The target was 1,4-alpha-glucan branching enzyme from Actinomycetes, possibly a single domain of it.

Target sequence: MVESSPRTVPTHVTRDHEVIRRWAEQRGARPATMPGSEYDGRLEVLRFDFPGYGGAVLRPVDWEEWFATFDERGLEFRYQDNRADGSRSNFNRLESPPDLR

Starting minibinder sequence: GSPNLSPRERRILEHVKYLAKQQLPGDLEIEIDGYNIRVRTPSGREITVPFKKELLKLDKKERISPRERDRAEDDMVERVWEAVQ

All structures and effects on binding described here were predicted by computer, not measured.

## Mutant 1: four changes in helix 1

H15E+Y18H+Q22E+Q23F sent computed binding far down from the baseline, the starting design. In helix 1, H15 had rested on the target's M34, Y18 on its A56, Q22 on its F50 and Y53, and Q23 on its N90 and F91. The mutant could not be placed reliably, so its own contacts were unknown.

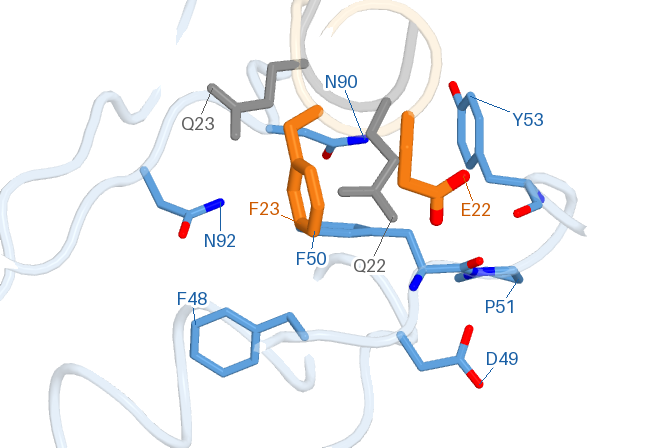
Q23F and Q22E overlaid on the baseline pose near target F50, Y53 and N90, with old side chains gray, new ones orange and target residues blue. In every panel, a dashed line is a polar contact in that particular model; the text counts only contacts that most of the models share.

## Mutant 2: phenylalanine at 15

Computed binding went down with H15F+Q23N+D74M+E78Q. F15 reached beyond the target's M34 to R47 and V57, but the shorter N23 lost the hydrogen bond to the target's N92 backbone. In helix 3, M74 and Q78 gave up salt bridges to the target's R47 and R93, respectively. The polar losses may have outweighed the added packing.

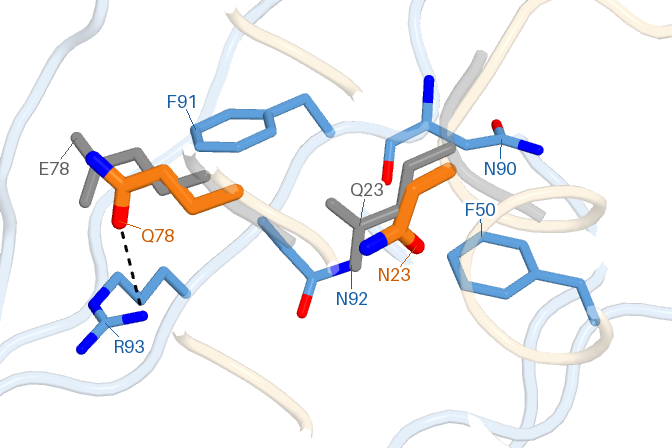
Q23N and E78Q with target N90, F91, N92 and R93.

## Mutant 3: three changes in helix 1

With H15E+Q22E+Q23F, computed binding again went far down, and no dependable pose emerged. This was mutant 1 with Y18 retained, so the drop did not require Y18H.

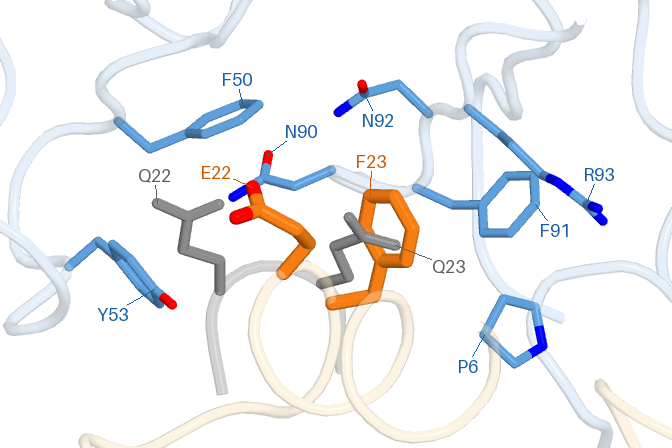
Q23F and Q22E near target F50, Y53, N90 and F91.

## Mutant 4: tyrosines in helix 3

Q23L+R67D+D70Y+D74Y brought computed binding down steeply. Its pose was uncertain, but the changes removed the partners of several charged target residues: D70 and D74 had paired with the target's R47, and R67 with its E44. Aspartate at 67 might even have repelled that glutamate.

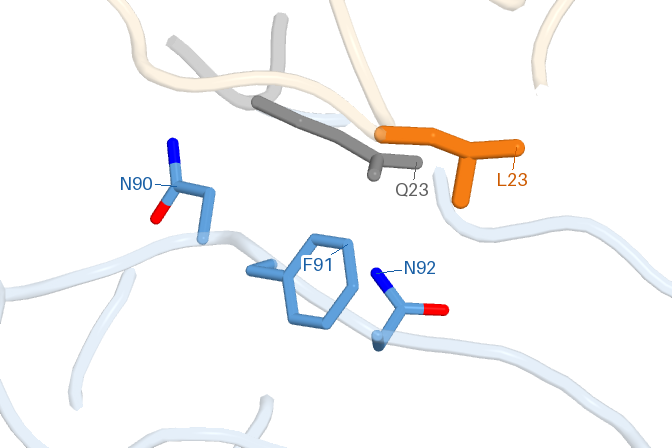
Q23L beside target N90, F91 and N92.

## Mutant 5: glutamate at 15

H15E alone took computed binding far down and left the binder without a reliable placement. The histidine had lain against the target's M34, a nonpolar partner with little to offer a carboxylate. In this background, one change was enough to unsettle the modelled complex.

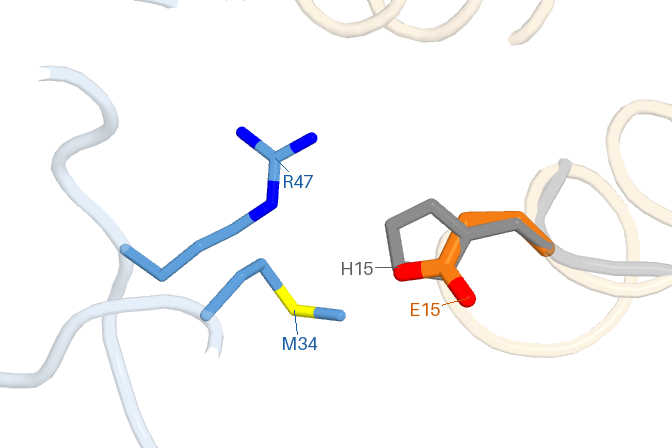
H15E overlaid on the baseline pose, with target M34 and R47.

## Mutant 6: phenylalanine at 22

For Q22F+L24E+D74S+E78Q, computed binding went down sharply. F22 added the target's G52 to its contacts, and E24, in the loop after helix 1, formed a salt bridge with the target's R83. However, S74 and Q78 offered only hydrogen bonds to the target's R93, where acids had paired with its R47 and R93, and binder W81 left the target's Q80. Neutralizing both acids may have cost more than was gained.

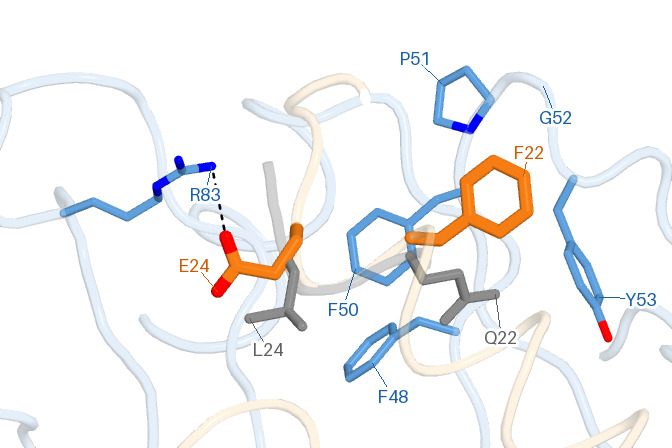
Q22F and L24E with target F50, G52, Y53 and R83.

## Mutant 7: smaller side chains in helix 1

H15V+K21A+Q23N moved computed binding down. V15 still met the target's M34, and position 21 only grazed its Y53 either way. As in mutant 2, N23 lacked the hydrogen bond to the target's N92 backbone, a possible cause despite a new bond from binder Q22 to the target's F50 backbone.

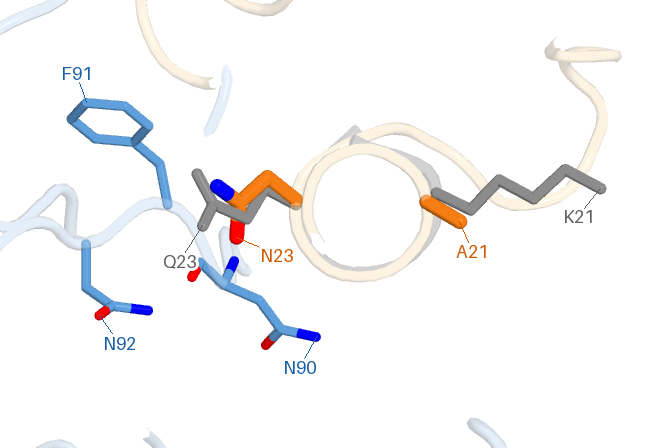
Q23N and K21A, with target N90, F91 and N92.

## Mutant 8: lysine at 42

P42K sent computed binding up and became the baseline. Neither residue at this loop position touched the target consistently, so the contacts did not explain the gain.

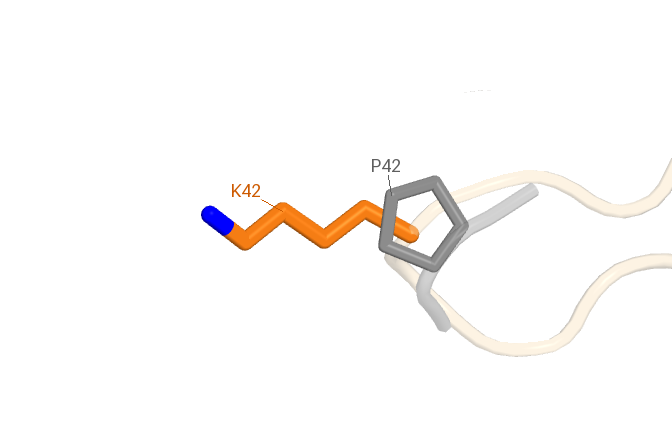
P42K, with no target residue near enough to be drawn.

## Mutant 9: positions 15, 18 and 23

With H15E+Y18H+Q23F, computed binding went up, and all three changes were carried forward. E15 traded the target's M34 for a salt bridge with its R47, which binder D74 relinquished. H18 kept the tyrosine's hydrogen bond to the target's Y53 backbone. F23 lay against the target's N90 and F91, a suitable setting for a ring, and the backbone at binder positions 23 and 24 now bonded to the target's R83.

The effect of H15E evidently depended on context. This sequence differed from mutant 1 only in having K42 and retaining Q22, so either or both could account for the contrast.

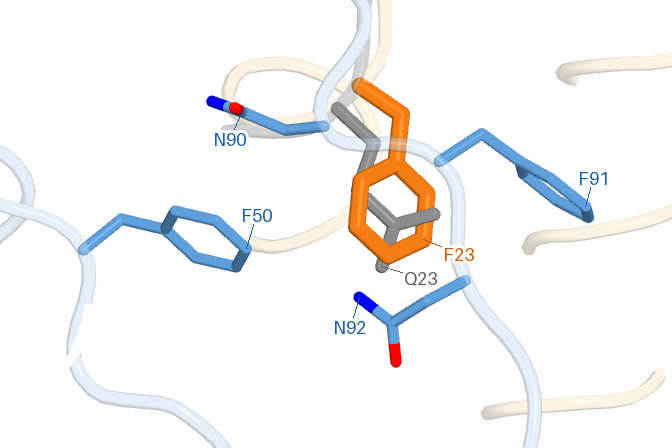
Q23F among target F50, N90, F91 and N92.

## Mutant 10: larger rings at 19 and 23

Computed binding went far down with L19F+F23W+E78D. W23 spread onto the target's N92 and R93, while F19 stayed against its R47. But binder E15 lost its salt bridge to that arginine, perhaps through crowding, and the shorter D78 kept the target's R93 while losing its R78 and F91.

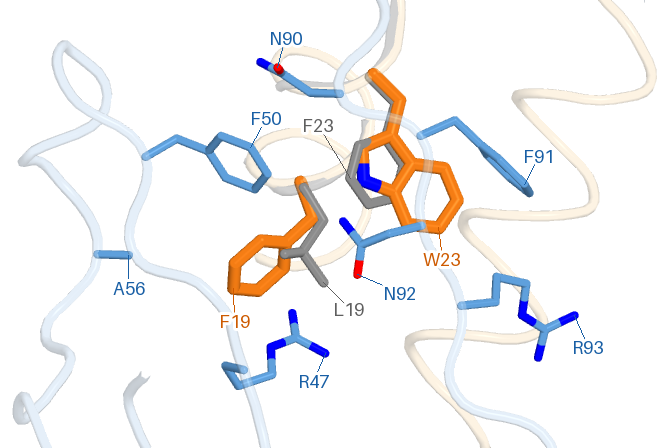
F23W and L19F with target R47, F91, N92 and R93.

## Mutant 11: glutamine at 23 and 78

K21A+F23Q+R67Y+E78Q lowered computed binding. Q23 bonded to the target's N92 backbone but lost the contacts with its R83 and N90. Y67 and Q78 remained at the interface without the salt bridges of their charged predecessors. Loss of the ring at 23 was one plausible cause, though it was not isolated.

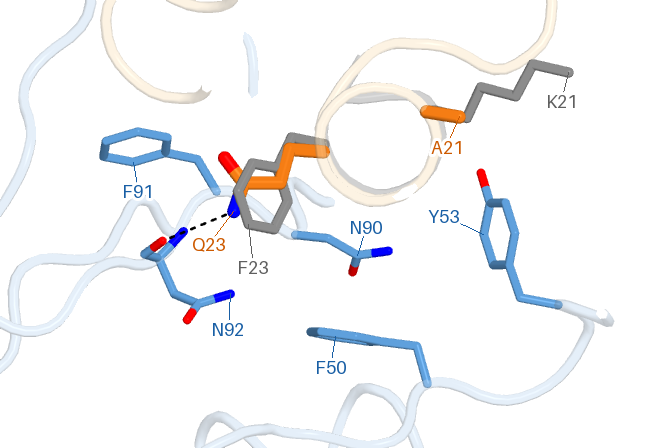
F23Q and K21A with target Y53, N90, F91 and N92.

## Mutant 12: moving a proline in helix 3

Under P66A+D70P+R71Q, computed binding went down. A66 lost the proline's contact with the target's S37, P70 stayed against its V45, and Q71 removed a positive charge near its R93. Binder E15 also parted from the target's R47. A proline further into the helix may have distorted it, offsetting any relief of repulsion.

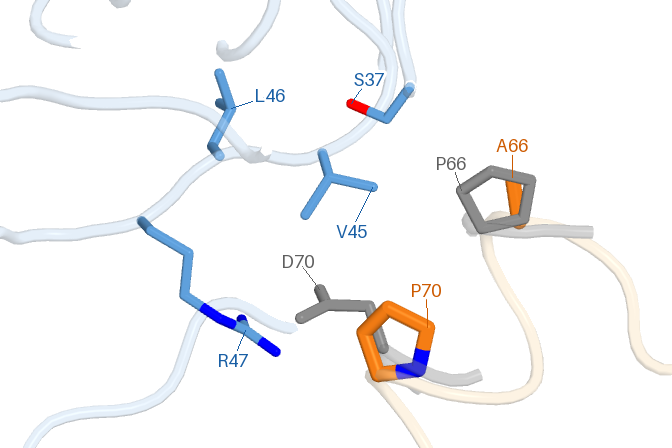
D70P and P66A with target S37, V45 and R47.

## Mutant 13: tryptophans at 22 and 25

Q22W+P25W+D70E+D75Q drove computed binding far down. W22 left the target's Y53 and reached its R27, A29 and F50, while W25 took over from F23 in bonding to the target's R83 through the backbone. E70 gained a salt bridge with the target's R73, and Q75 lost one with its R93. The bulky rings may have shifted the end of helix 1 unfavorably.

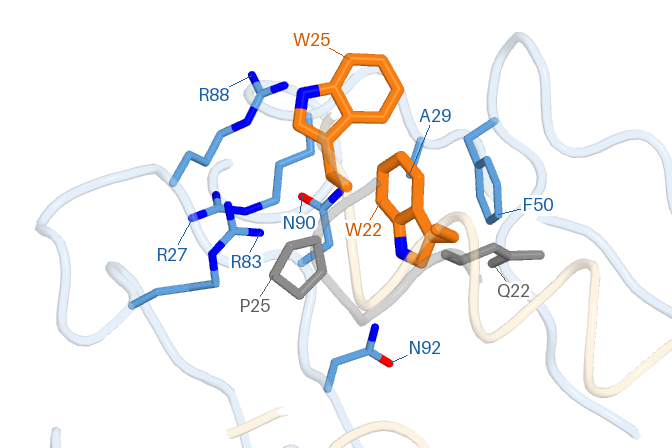
Q22W and P25W with target R27, A29, F50 and R83.

## Mutant 14: beta-branched side chains

Computed binding went up with L19I+Q22I+R67V+D75T, which became the baseline. I22 nestled among the target's F50, G52, Y53 and N90, a partly aromatic patch suited to a compact hydrophobic group, and kept the backbone bond to N90. I19 only brushed the target's R47, while binder E15 gained hydrogen bonds to the target's Y53 and A56 backbone. V67 and T75 gave up salt bridges to the target's E44 and R93, respectively. A better seating of helix 1 may have compensated.

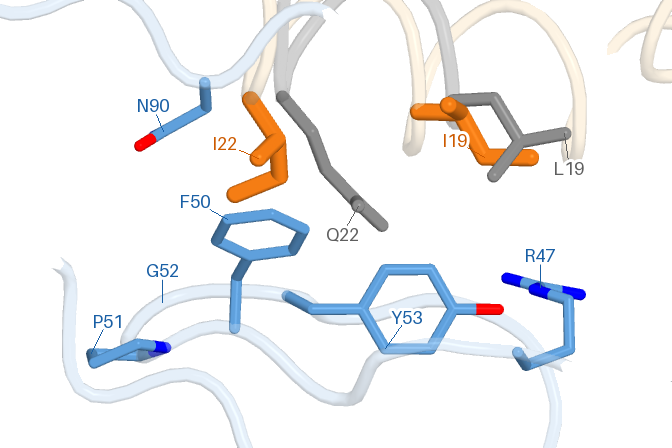
Q22I and L19I with target R47, F50, G52, Y53 and N90.

## Mutant 15: an amide at 78

E78Q left computed binding about level and was not kept. The glutamate had paired with the target's R78 and R93 but also sat near its E95. Glutamine kept a hydrogen bond to R93, so lost attraction and relieved repulsion may have cancelled. This change alone seemed unlikely to explain the drops in mutants 2, 6 and 11.

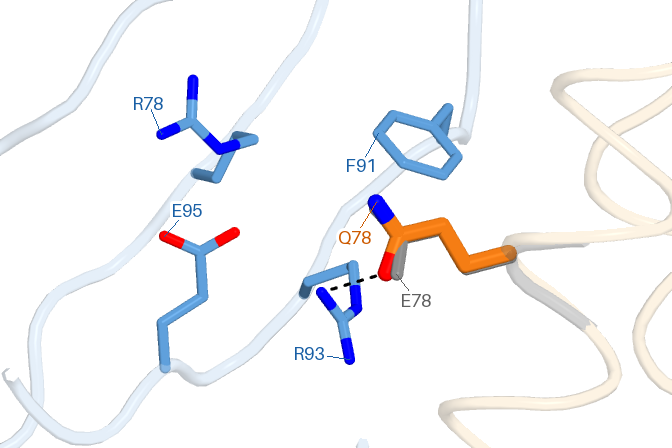
E78Q among target R78, F91, R93 and E95.

## Mutant 16: positions 23 to 25 and 81

F23N+L24E+P25Y+W81M pulled computed binding far down, with no trustworthy pose. Binder F23 and W81 had both lain against the target's F91, and positions 23 to 25 had held its R83. Removing the rings while remodelling the loop probably disrupted this patch.

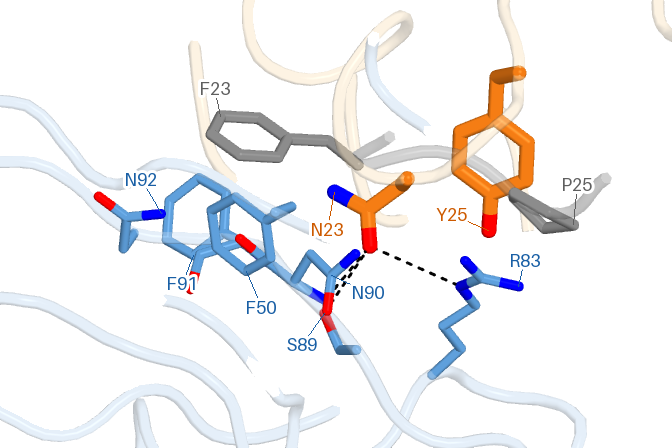
F23N and P25Y with target R83, N90, F91 and N92.

## Mutant 17: proline at 15

After E15P, computed binding went down heavily. Proline made no lasting target contact, forfeiting the salt bridge to the target's R47 and the hydrogen bonds to its Y53 and A56. Binder D70 picked up R47, evidently without making good the loss. Proline may also have bent helix 1, so the drop need not reflect the missing carboxylate alone.

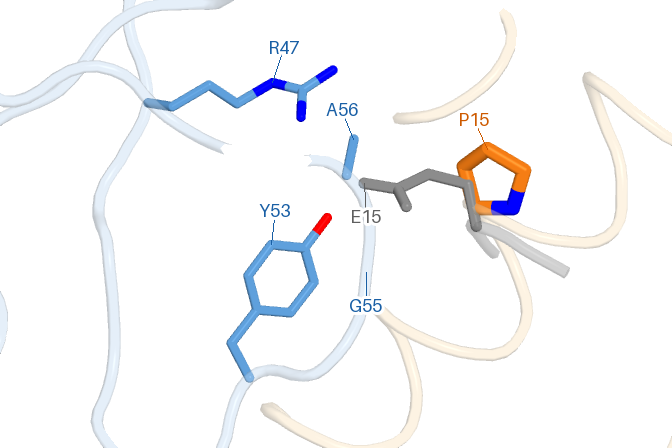
E15P with target R47, Y53, G55 and A56.

## Mutant 18: lysine at 15

E15K+I19V+L24I sent computed binding far down, and the binder's placement became uncertain. I19V and L24I were conservative changes at positions making light or backbone contacts. The likeliest cause was E15K, which put a positive charge where an acid had paired with the target's R47.

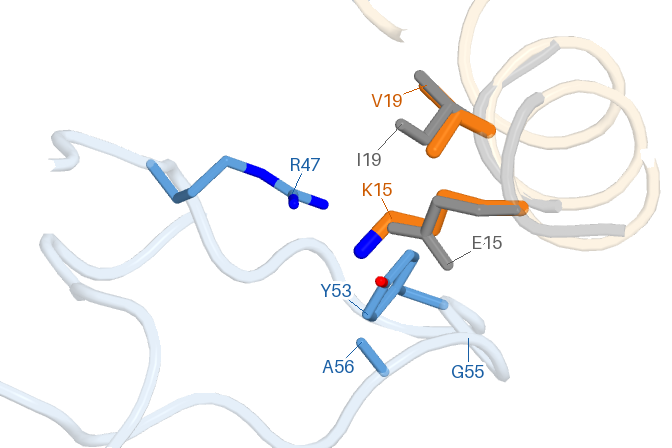
E15K and I19V overlaid on the baseline pose, with target R47, Y53 and A56.

## Mutant 19: arginine at 67

Computed binding held roughly steady with V67R, and the baseline stayed. Arginine restored the salt bridge to the target's E44 but also approached its R73, and binder E78 lost its pairing with the target's R78. These effects may have balanced, suggesting that R67V had contributed little to the gain in mutant 14.

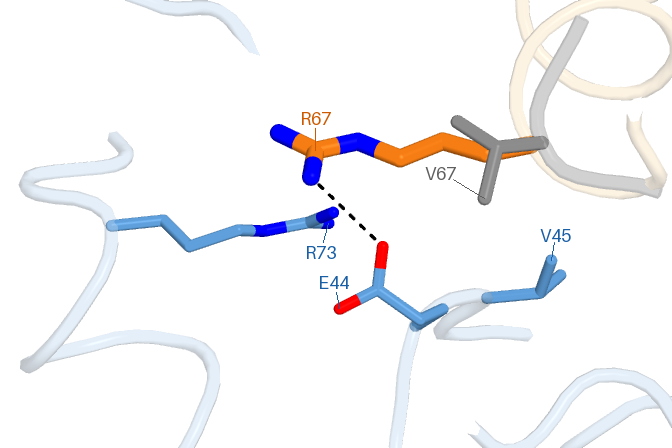
V67R with target E44, V45 and R73.

## What the predictions favored

The best design was mutant 14, carrying H15E+Y18H+L19I+Q22I+Q23F+P42K+R67V+D75T. Its computed binding was far above that of the start, and its interface was predicted with confidence.

Final sequence: GSPNLSPRERRILEEVKHIAKIFLPGDLEIEIDGYNIRVRTKSGREITVPFKKELLKLDKKERISPVERDRAEDTMVERVWEAVQ

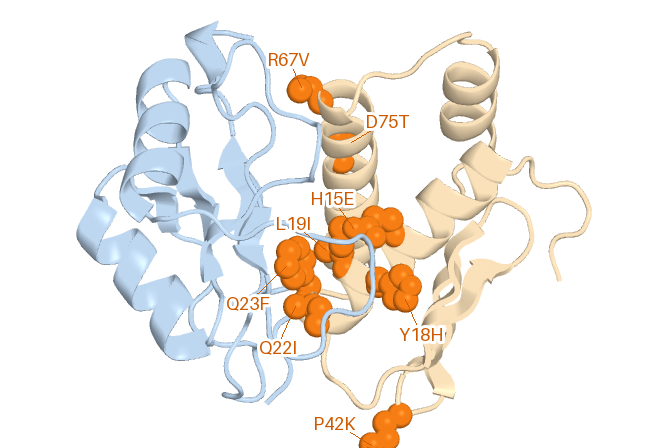
The final complex, with the target pale blue, the binder pale orange and side chains that differ from the start as orange spheres.

The predictions favored an interface carried by helix 1 and the loop after it: glutamate at 15 for the target's R47, Y53 and A56, a compact hydrophobic residue at 22 against its F50 and Y53, and phenylalanine at 23 against its N90 and F91, with the backbone at 23 and 24 bonding to its R83. These residues arrived in groups, and E15 was favored only alongside H18, F23 and K42, the last helping without any steady contact.

In helix 3, the favored design kept W81 against the target's F91 and an acid at 74 for its R93. Charge was optional at 67 and at 78, where the target presented both signs close together.

Best avoided, by these predictions, were proline at 15 and, on the weaker evidence of combined changes, lysine at 15, glutamate or large rings at 22, asparagine or tryptophan at 23, proline at 70, and neutralizing 74 and 78 together.